The target was an NTP pyrophosphohydrolase MazG-like domain-containing protein.

Target sequence: MNTLDQLVKAVEQWSIDKDLHNGNSDRQALKFYEEAGEVASALSRGQMDALKDGIGDTVVTLIILAQQHDMTLQECLQYAYDEIKGRKGKTINGTFIKEADLKE

Starting nanobody, numbered sequentially along the chain: QVQLQESGGGLVQAGGSLRLSCAASERTSSLGAVGWFRQGPGKEREFAAAIRLISGVTYYADSVKGRFTISRDNDKNTVYLQMNSLKPDDTAVYYCAARERGRGGRVYEPESYSYWGQGTQVTVSS

Here is the predicted structure of the unmutated complex.
């Protein structure tokens, strides 16, 4: 089994080989929504192999979208993680509620 | 505002070589791509070469493939265009162009670039 870094780099190279990284990013965003919809469909039908495929395909679309904008998935994820890593709060009913939002 | 300064142009005999430089006023790590475009006498501006600075992937117009090489030196904030086996048809003003990260668009399209240099003349004599 490849590491996550190895897989991301392999997908990036595959995208370059197929010229997908030069594609239209609006259309790539539509592909992302299509794959996200397939994840939801797999969940609603209890189809675990389709769920695995959908999660993977969704990540692939985001890798390509990042390439089209001269970014990497890693830097986008790092940006998001830097925001959340010091965030305080607690999880209520499966949803993380920031500490500032706990006082209603 | 990124400012770009081309250098290295000049007169060269056919079959010769030149190396153009494009120095950026800001770190190339803040840029998404750098491209070279050229405009020959009586011709429209055309794409020559580009590099995506994050991935290092390079692109070449068919007319220069195998003869031109684009490269970068991040320590000097500079992108180079090595031009070998020059032909009289390569005579043109060569423009360096750059775009910010996140902008997007195809690297061979001039509309995808935000910043342009003033150009440097390359003349190839027979």
């Amino acid at each position: 089994m490849n590491t996550l870094d190895q897989l991301v780099k392999a997908v990036e190279q595959w995208s370059i080989d197929k010229d997908l990284h030069n594609g239209n990013s609006d259309r790539q965003a539509l592909k992302f929504y299509e794959e996200a919809g397939e994840v939801a469909s797999a969940l609603s039908r209890g189809q675990m192999d389709a769920l695995k495929d959908g999660i993977g395909d969704t990540v692939v679309t985001l890798i390509i979208l990042a390439q089209q904008h001269d970014m990497t998935l890693q830097e986008c994820l790092q940006y998001a993680y830097d925001e959340i890593k010091g965030r305080k709060g607690k999880t209520i009913n499966g949803t993380f509620i920031k500490e500032a939002d706990l006082k209603e | 505002q990124v400012q770009l300064q081309e250098s290295g142009g000049g007169l060269v005999q056919a079959g010769g070589s030149l190396r153009l430089s494009c120095a950026a006023s800001e770190r190339t790590s803040s840029l998404g791509a750098v491209g070279w475009f050229r405009q020959g006498p009586g011709k429209e501006r055309e794409f020559a070469a580009a590099i995506r600075l994050i991935s290092g992937v390079t692109y070449y117009a068919d007319s220069v493939k195998g003869r031109f090489t684009i490269s970068r030196d991040n320590d000097k904030n500079t992108v180079y265009l090595q031009m070998n086996s020059l032909k009289p048809d390569d005579t043109a003003v060569y423009y360096c162009a750059a775009r910010e990260r996140g902008r997007g668009g195809r690297v061979y399209e001039p509309e995808s670039y935000s910043y342009w240099g003033q150009g440097t003349q390359v003349t190839v004599s027979s």

Every structure and outcome described here was a computed prediction, and none was measured in a laboratory.

## Variant 1: I54R

The I54R mutation put arginine into the binder's CDR2. Ile54 had no contacts that could be assigned, because the starting design had no reliable placement on the target. The modelled interaction got weaker. The variant's placement was also uncertain, leaving no structural explanation, and the starting design remained the parent.

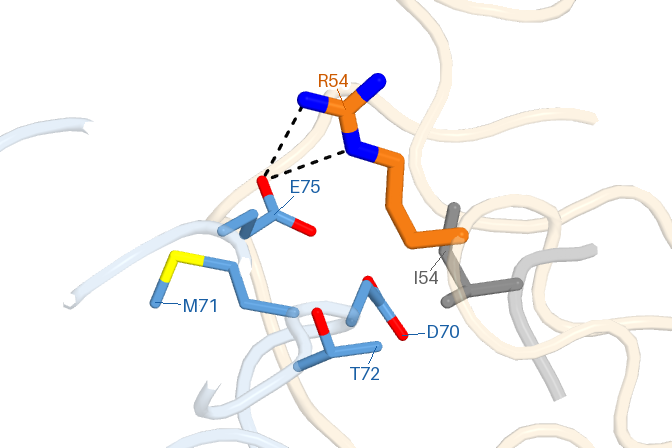
I54R near target Asp70, Met71, Thr72 and Glu75, with the old side chain gray, the new one orange and the target's residues blue. Only one of the repeated predictions is pictured each time, with dashes for its possible hydrogen bonds; the text follows the consensus of the predictions, so the two can differ.

## Variant 2: G32N, I54Y, E100K and V107H

These mutations spanned all three binding loops: G32N in CDR1, I54Y in CDR2, and E100K and V107H in CDR3. None of the original residues had a known partner. Together they weakened the modelled interaction and were dropped. With the binding mode still unresolved, no single mutation could be blamed.

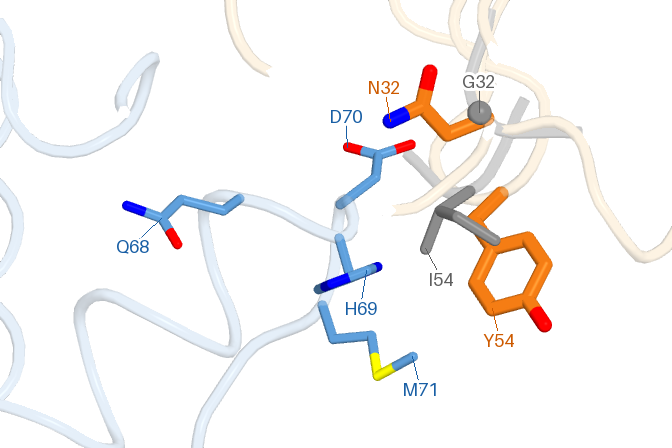
I54Y and G32N near target Gln68, His69, Asp70 and Met71, with the old binder laid onto the new pose.

## Variant 3: R106Q

R106Q exchanged a long, charged CDR3 side chain, whose contacts were likewise undefined, for a shorter, neutral amide. The modelled interaction got stronger, and this variant became the parent.

The binder now had a credible placement, with Gln106 hydrogen bonding to the backbone of target Asn22. An amide can both donate and accept hydrogen bonds, so it may have suited this target loop better than arginine did.

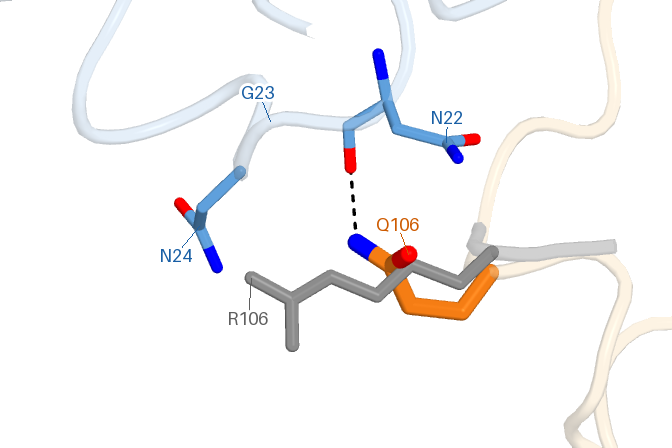
R106Q beside target Asn22, Gly23 and Asn24.

## Variant 4: V57T

In CDR2, Val57 rested against Ile16 in a target helix, and V57T replaced one of its methyl groups with a hydroxyl. The modelled interaction was essentially unchanged, so the parent stayed.

Thr57 only grazed target Ile16 and His21, while binder Ile54 gained contact with target Asp70. The small loss of packing in one place may have been offset in the other.

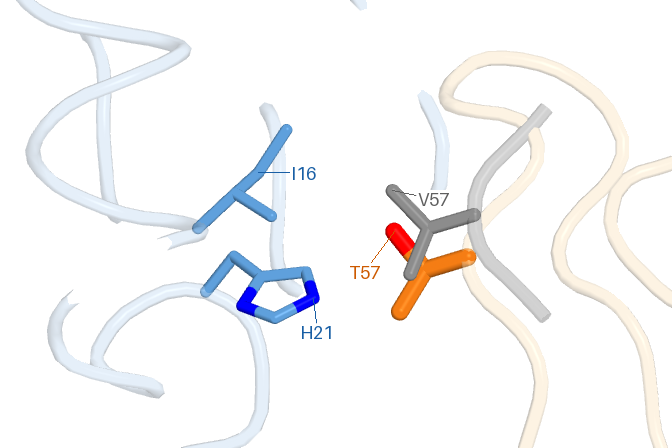
V57T beside target Ile16 and His21.

## Variant 5: G32D

Gly32 in CDR1 lay just within reach of target Asp70, and G32D gave it an acidic side chain. A much weaker modelled interaction followed, and the mutation was discarded.

The variant could no longer be placed reliably. Repulsion between the two aspartates was a plausible cause, although the added bulk or the loss of glycine's flexibility could also have mattered.

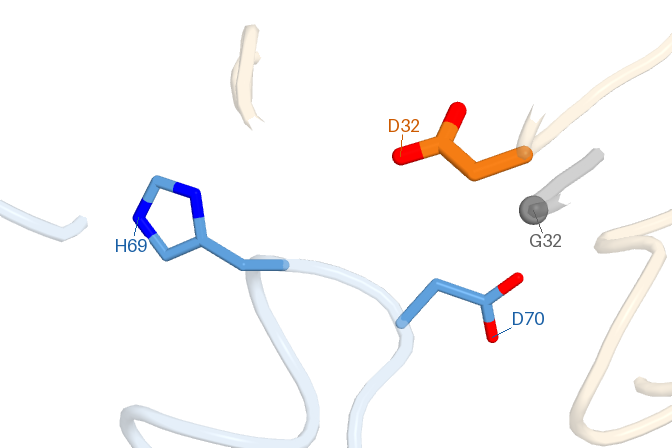
G32D near target His69 and Asp70.

## Variant 6: G105Q

G105Q added a side chain to a CDR3 glycine that brushed target Gln68. This made the modelled interaction weaker, and the parent was kept. No dependable binding mode remained. Glycine can adopt backbone angles that other residues resist and takes up very little room, and the loop may have needed either property.

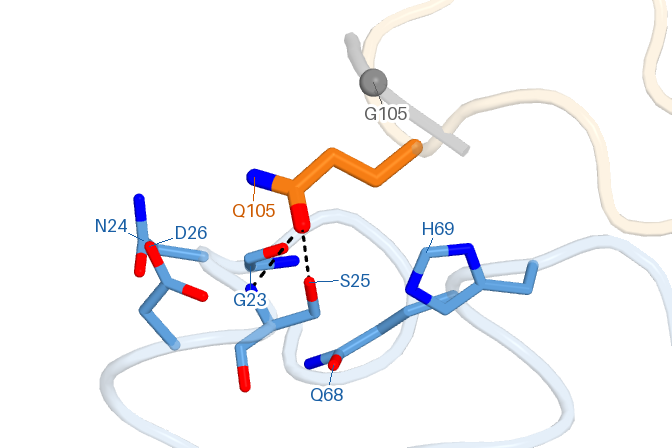
G105Q near target Gly23, Asn24, Ser25, Asp26, Gln68 and His69.

## Variant 7: S55W

Ser55 in CDR2 made only a glancing contact with target Ile16. With S55W, the modelled interaction grew stronger, and the variant took over as the parent.

Trp55 lay against target Glu12, Ile16, Gln67 and Asp70 and hydrogen bonded to Glu12. Binder Ile54 and Arg101 also gained packing against Asp70. The broad indole ring probably covered a surface between two target helices that serine was too small to reach, while still offering a hydrogen bond donor.

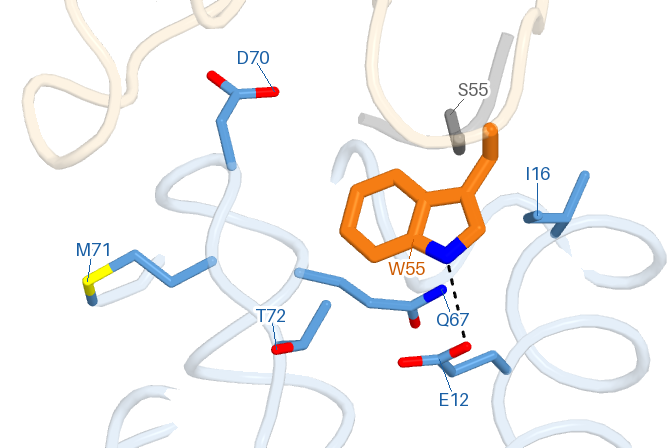
S55W among target Glu12, Ile16, Gln67, Asp70, Met71 and Thr72.

## Variant 8: V57T, Y59F and R101F

V57T, Y59F and R101F were made together. In the parent, Val57 touched target Ile16, and Tyr59 in CDR2 hydrogen bonded to target His21 and leaned on Asn22. Arg101 in CDR3 lay against target Asp70, hydrogen bonded to its backbone and formed a salt bridge with Glu75. The combination gave a weaker modelled interaction and was not kept.

Thr57 contacted Ile16 and hydrogen bonded to His21, Phe59 covered His21 and Asn22, and Phe101 retained only the packing against Asp70. Binder Arg52 gained hydrogen bonds to the target backbone at His21 and Gln68. Trp55 shifted toward His21, losing its Glu12 hydrogen bond and Asp70 contact, and binder Arg99 lost a salt bridge with Asp70. The two lost salt bridges may have outweighed the gains.

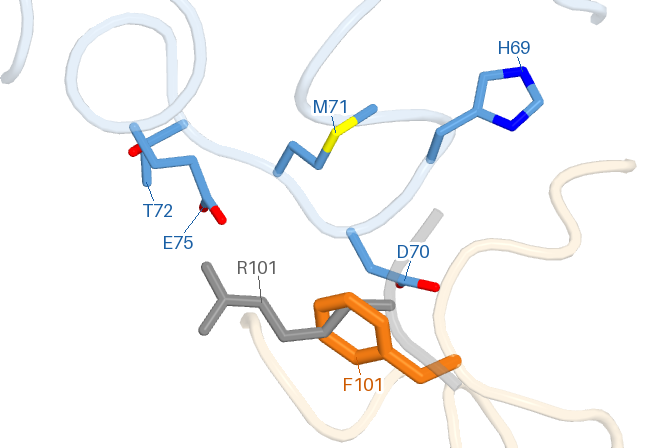
R101F near target His69, Asp70, Met71, Thr72 and Glu75.

## Variant 9: I54R, V57T and R101F

Here I54R accompanied V57T and R101F. Ile54 had lain against target Asp70 and Met71, Val57 against Ile16, and Arg101 had held the Asp70 backbone and Glu75. The modelled interaction came out about level with that of the parent, which was retained.

Arg54 took over both polar contacts of Arg101, hydrogen bonding to the Asp70 backbone and pairing with Glu75. Phe101 rested on Asp70, and Thr57 hydrogen bonded to target His21. Trp55 traded its Glu12 hydrogen bond for one to the target's Gln67 backbone, and the Arg99 salt bridge was lost again. An arginine from a different loop apparently could do the same job.

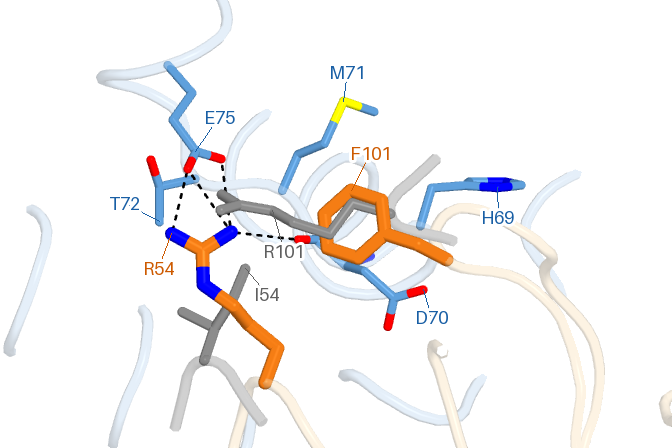
I54R and R101F near target His69, Asp70, Met71, Thr72 and Glu75.

## Variant 10: R101F

Made alone, R101F removed the arginine that bound the target's Asp70 backbone and Glu75. The modelled interaction became far weaker, and the variant was set aside.

Its position on the target was no longer well defined. Phenylalanine can supply neither polar contact, and there was no Arg54 to compensate. That was probably only part of the explanation, since variant 8 also lacked both arginines yet kept a defined interface.

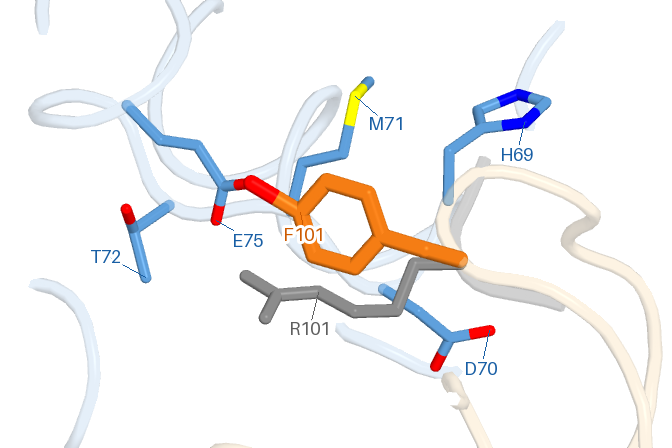
R101F on its own near target Asp70, Met71 and Glu75.

## Variant 11: R52M, V57I, R99G and G102K

R52M and V57I altered CDR2, while R99G and G102K altered CDR3. Arg52 and Arg99 each formed a salt bridge with target Asp70, and Arg52 also hydrogen bonded to the Gln67 backbone. Val57 touched target Ile16, and the backbone of Gly102 hydrogen bonded to target His69. The set sharply weakened the modelled interaction and went no further.

No trustworthy placement survived. Removing both charged partners of Asp70 while putting a long side chain on a closely held stretch of backbone could explain this, but the individual effects could not be separated.

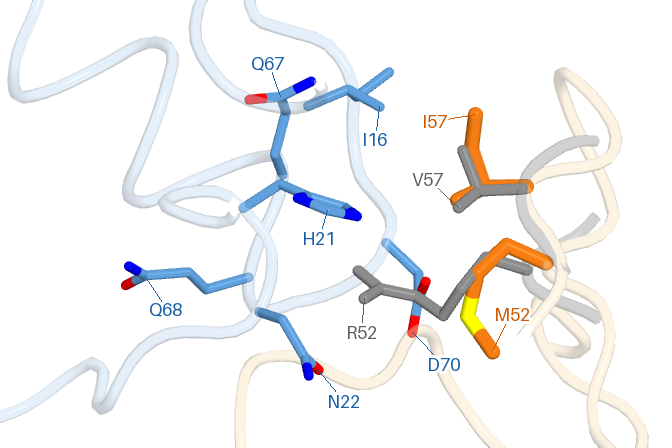
R52M and V57I near target Ile16, His21, Asn22, Gln67, Gln68 and Asp70, with the variant laid onto the earlier design's pose.

## Variant 12: V57T

V57T was next made alone in the parent carrying Trp55, where Val57 still sat against target Ile16. It made no appreciable difference to the modelled interaction, and valine stayed.

Thr57 kept the Ile16 contact, presumably because threonine and valine share a branched shape. Binder Arg52 gained a hydrogen bond to the target's His21 backbone and Trp55 reached target Met71, without a net benefit.

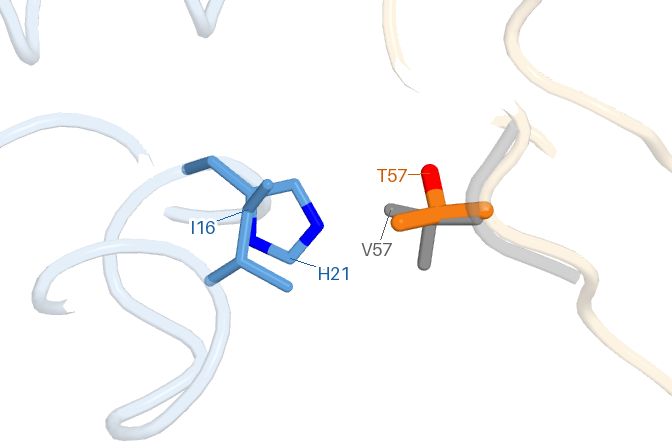
V57T next to target Ile16 and His21.

## Variant 13: R52M

R52M alone substituted an uncharged, flexible side chain for the arginine that bound target Asp70 and the Gln67 backbone. The modelled interaction weakened, so the parent was unchanged.

Met52 settled against target His21. Binder Tyr59 gained a hydrogen bond to target Asp19, and the backbone of binder Arg103 gained one to His69. Gln106 exchanged its hydrogen bond to target Asn22 for packing. In this setting, the new contacts seemingly did not repay the lost polar ones.

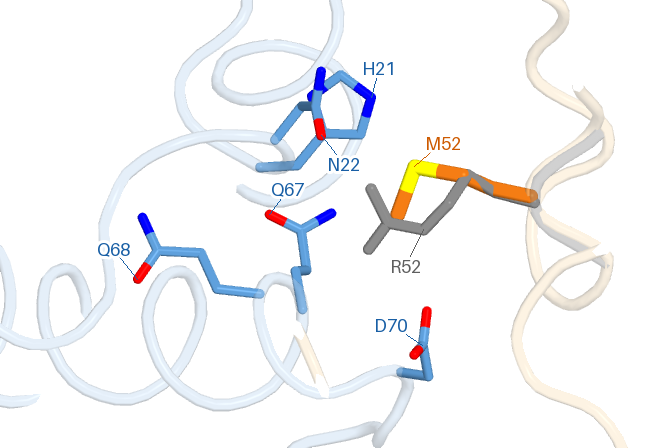
R52M among target His21, Asn22, Gln67, Gln68 and Asp70.

## Variant 14: W55E

Trp55 spanned target Glu12, Ile16, Gln67 and Asp70 and hydrogen bonded to Glu12. Exchanging it for glutamate in W55E left the modelled interaction much weaker, and tryptophan was retained.

Glu55 touched only Ile16, and a new contact between binder Gln106 and target Asn22 did not make up the difference. The mutation removed a large packing surface and brought a negative charge close to two acidic target residues, and both changes probably contributed.

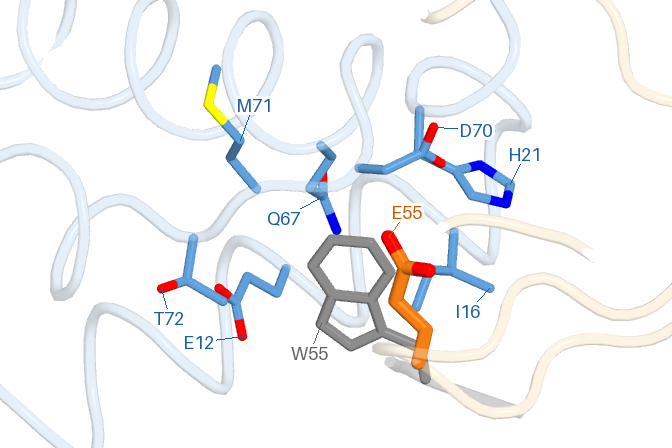
W55E among target Glu12, Ile16, His21, Gln67, Asp70 and Met71.

## Variant 15: R52M, I54R, Y59F and R101F

This variant combined R52M, I54R, Y59F and R101F. In the parent, Arg52 bound target Asp70 and the Gln67 backbone, Ile54 touched Asp70 and Met71, Tyr59 engaged His21 and Asn22, and Arg101 held the Asp70 backbone and Glu75. The modelled interaction got stronger, and all four mutations passed into the new parent.

Arg54 again supplied the bonds to the Asp70 backbone and Glu75, while Phe101 lay against Asp70 and Met71. Met52, Val57 and Phe59 gathered around target His21, with Phe59 also covering Asn22. Trp55 gained contact with Met71 and a hydrogen bond to the Gln67 backbone, but lost its Glu12 hydrogen bond and Ile16 packing. The Arg99 salt bridge also disappeared.

R52M and R101F had each been unfavorable alone in the same parent, so the mutations appeared to depend on one another. Moving the arginine to position 54 may have freed the other positions for nonpolar packing.

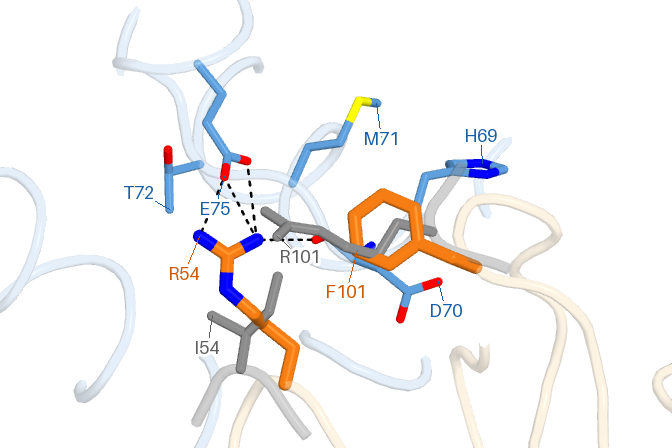
R101F and I54R beside target His69, Asp70, Met71, Thr72 and Glu75.

## Variant 16: V57T

Val57 now touched both Ile16 and His21 of the target, and V57T was made alone in this setting. The modelled interaction was far weaker, and the parent stood.

The variant had no reliable binding mode. A hydroxyl may have been harder to accommodate beside Met52 and Phe59, but the contacts did not explain so large an effect from a mutation that had twice been neutral.

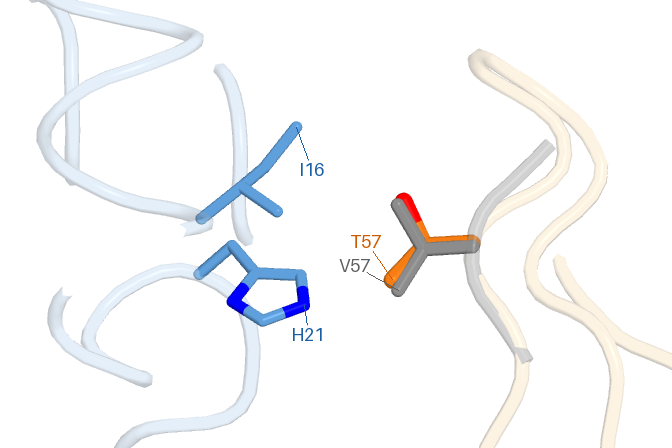
V57T near target Ile16 and His21, with the variant laid onto the earlier design's pose.

## Variant 17: L53I, V57T and E100R

V57T was joined by L53I in CDR2 and E100R in CDR3. Leu53 had no consistent target contact, Val57 lay against target Ile16 and His21, and Glu100 skimmed target Asp70. The three together strengthened the modelled interaction and were carried forward.

Thr57 kept both contacts and added a hydrogen bond to His21. Met52 reached target Asn22, Trp55 reached His21, and Gln106 reached Gly23. Ile53 still had no consistent partner, and Arg100 only skimmed Asp70.

Because V57T alone had been so unfavorable in this parent, one or both companion mutations evidently mattered. Reversing the charge near Asp70 may have eased repulsion, or Ile53 may have adjusted the shape of CDR2.

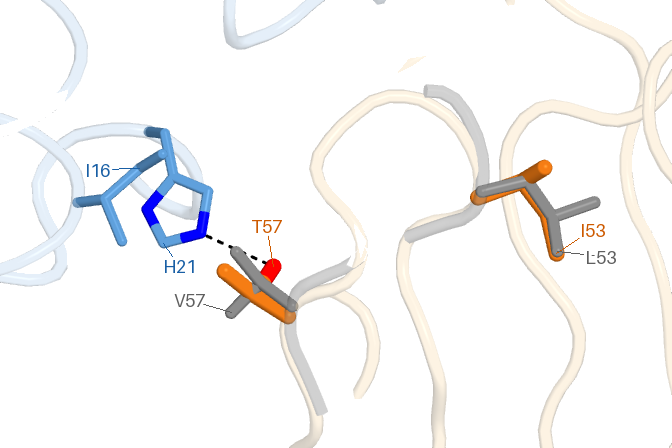
V57T and L53I, with target Ile16 and His21.

## Variant 18: R103E

R103E reversed the charge of a CDR3 residue that made only marginal contact with target His69 and Asp70. The result was a much weaker modelled interaction, and the mutation was rejected.

The binder lost its well-defined placement. Such slight contacts could not account for this, although longer-range repulsion from Asp70 or a change in loop shape might.

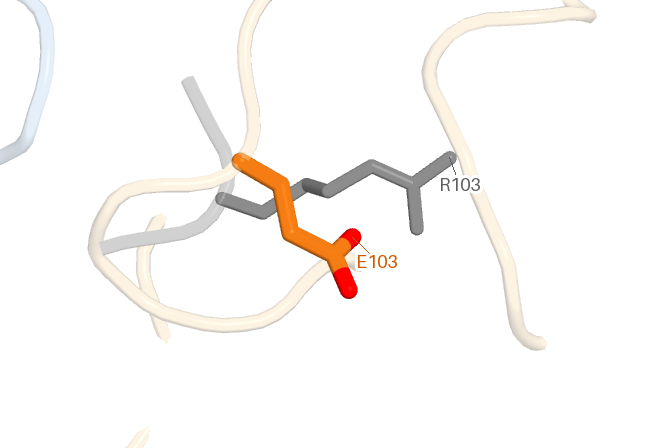
R103E, with the variant laid onto the earlier design's pose and no target residue close enough to be drawn.

## The resulting design and the target's preferences

Variant 17 was the best design overall, carrying R52M, L53I, I54R, S55W, V57T, Y59F, E100R, R101F and R106Q. Its modelled interaction was far stronger than that of the starting nanobody, and its interface was predicted with confidence.

Final sequence: QVQLQESGGGLVQAGGSLRLSCAASERTSSLGAVGWFRQGPGKEREFAAAIMIRWGTTFYADSVKGRFTISRDNDKNTVYLQMNSLKPDDTAVYYCAARRFGRGGQVYEPESYSYWGQGTQVTVSS

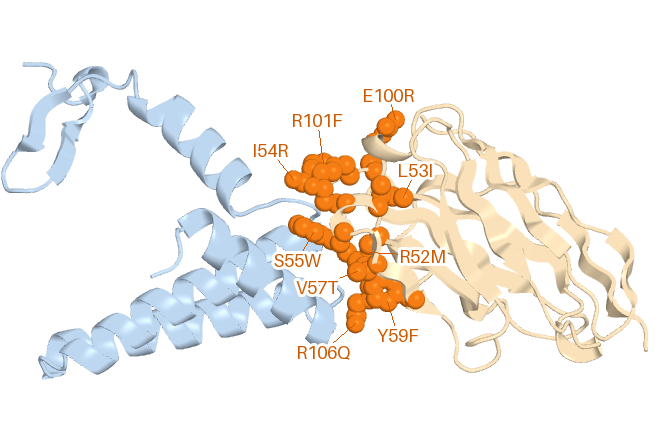
The whole final complex, with the target pale blue, the binder pale orange and the side chains that differ from the start shown as orange spheres.

The predictions favored a large aromatic residue at binder position 55, where tryptophan covered target Glu12, Ile16, His21, Gln67 and Met71 and hydrogen bonded to the Gln67 backbone. They also favored an arginine able to reach the target's Asp70 backbone and Glu75. Either position 101 or position 54 could supply it, and with Arg54 in place, Phe101 could rest against Asp70.

Around target His21 and Asn22, the favored arrangement was nonpolar Met52 and Phe59, introduced together with Arg54 and Phe101. Position 57 suited a small branched side chain against Ile16 and His21, with threonine part of a gain only alongside Ile53 and Arg100. In CDR3, neutral Gln106 lay against target Asn22 and Gly23, Val107 touched Asn22 and bonded to it through its own backbone, and the Gly102 backbone bonded to target His69 and Asp70.

The predictions disfavored acidic residues at binder positions 32, 55 and 103, all near target Asp70, and glutamine in place of Gly105. They also weighed against removing Arg52 or Arg101 without compensating changes nearby.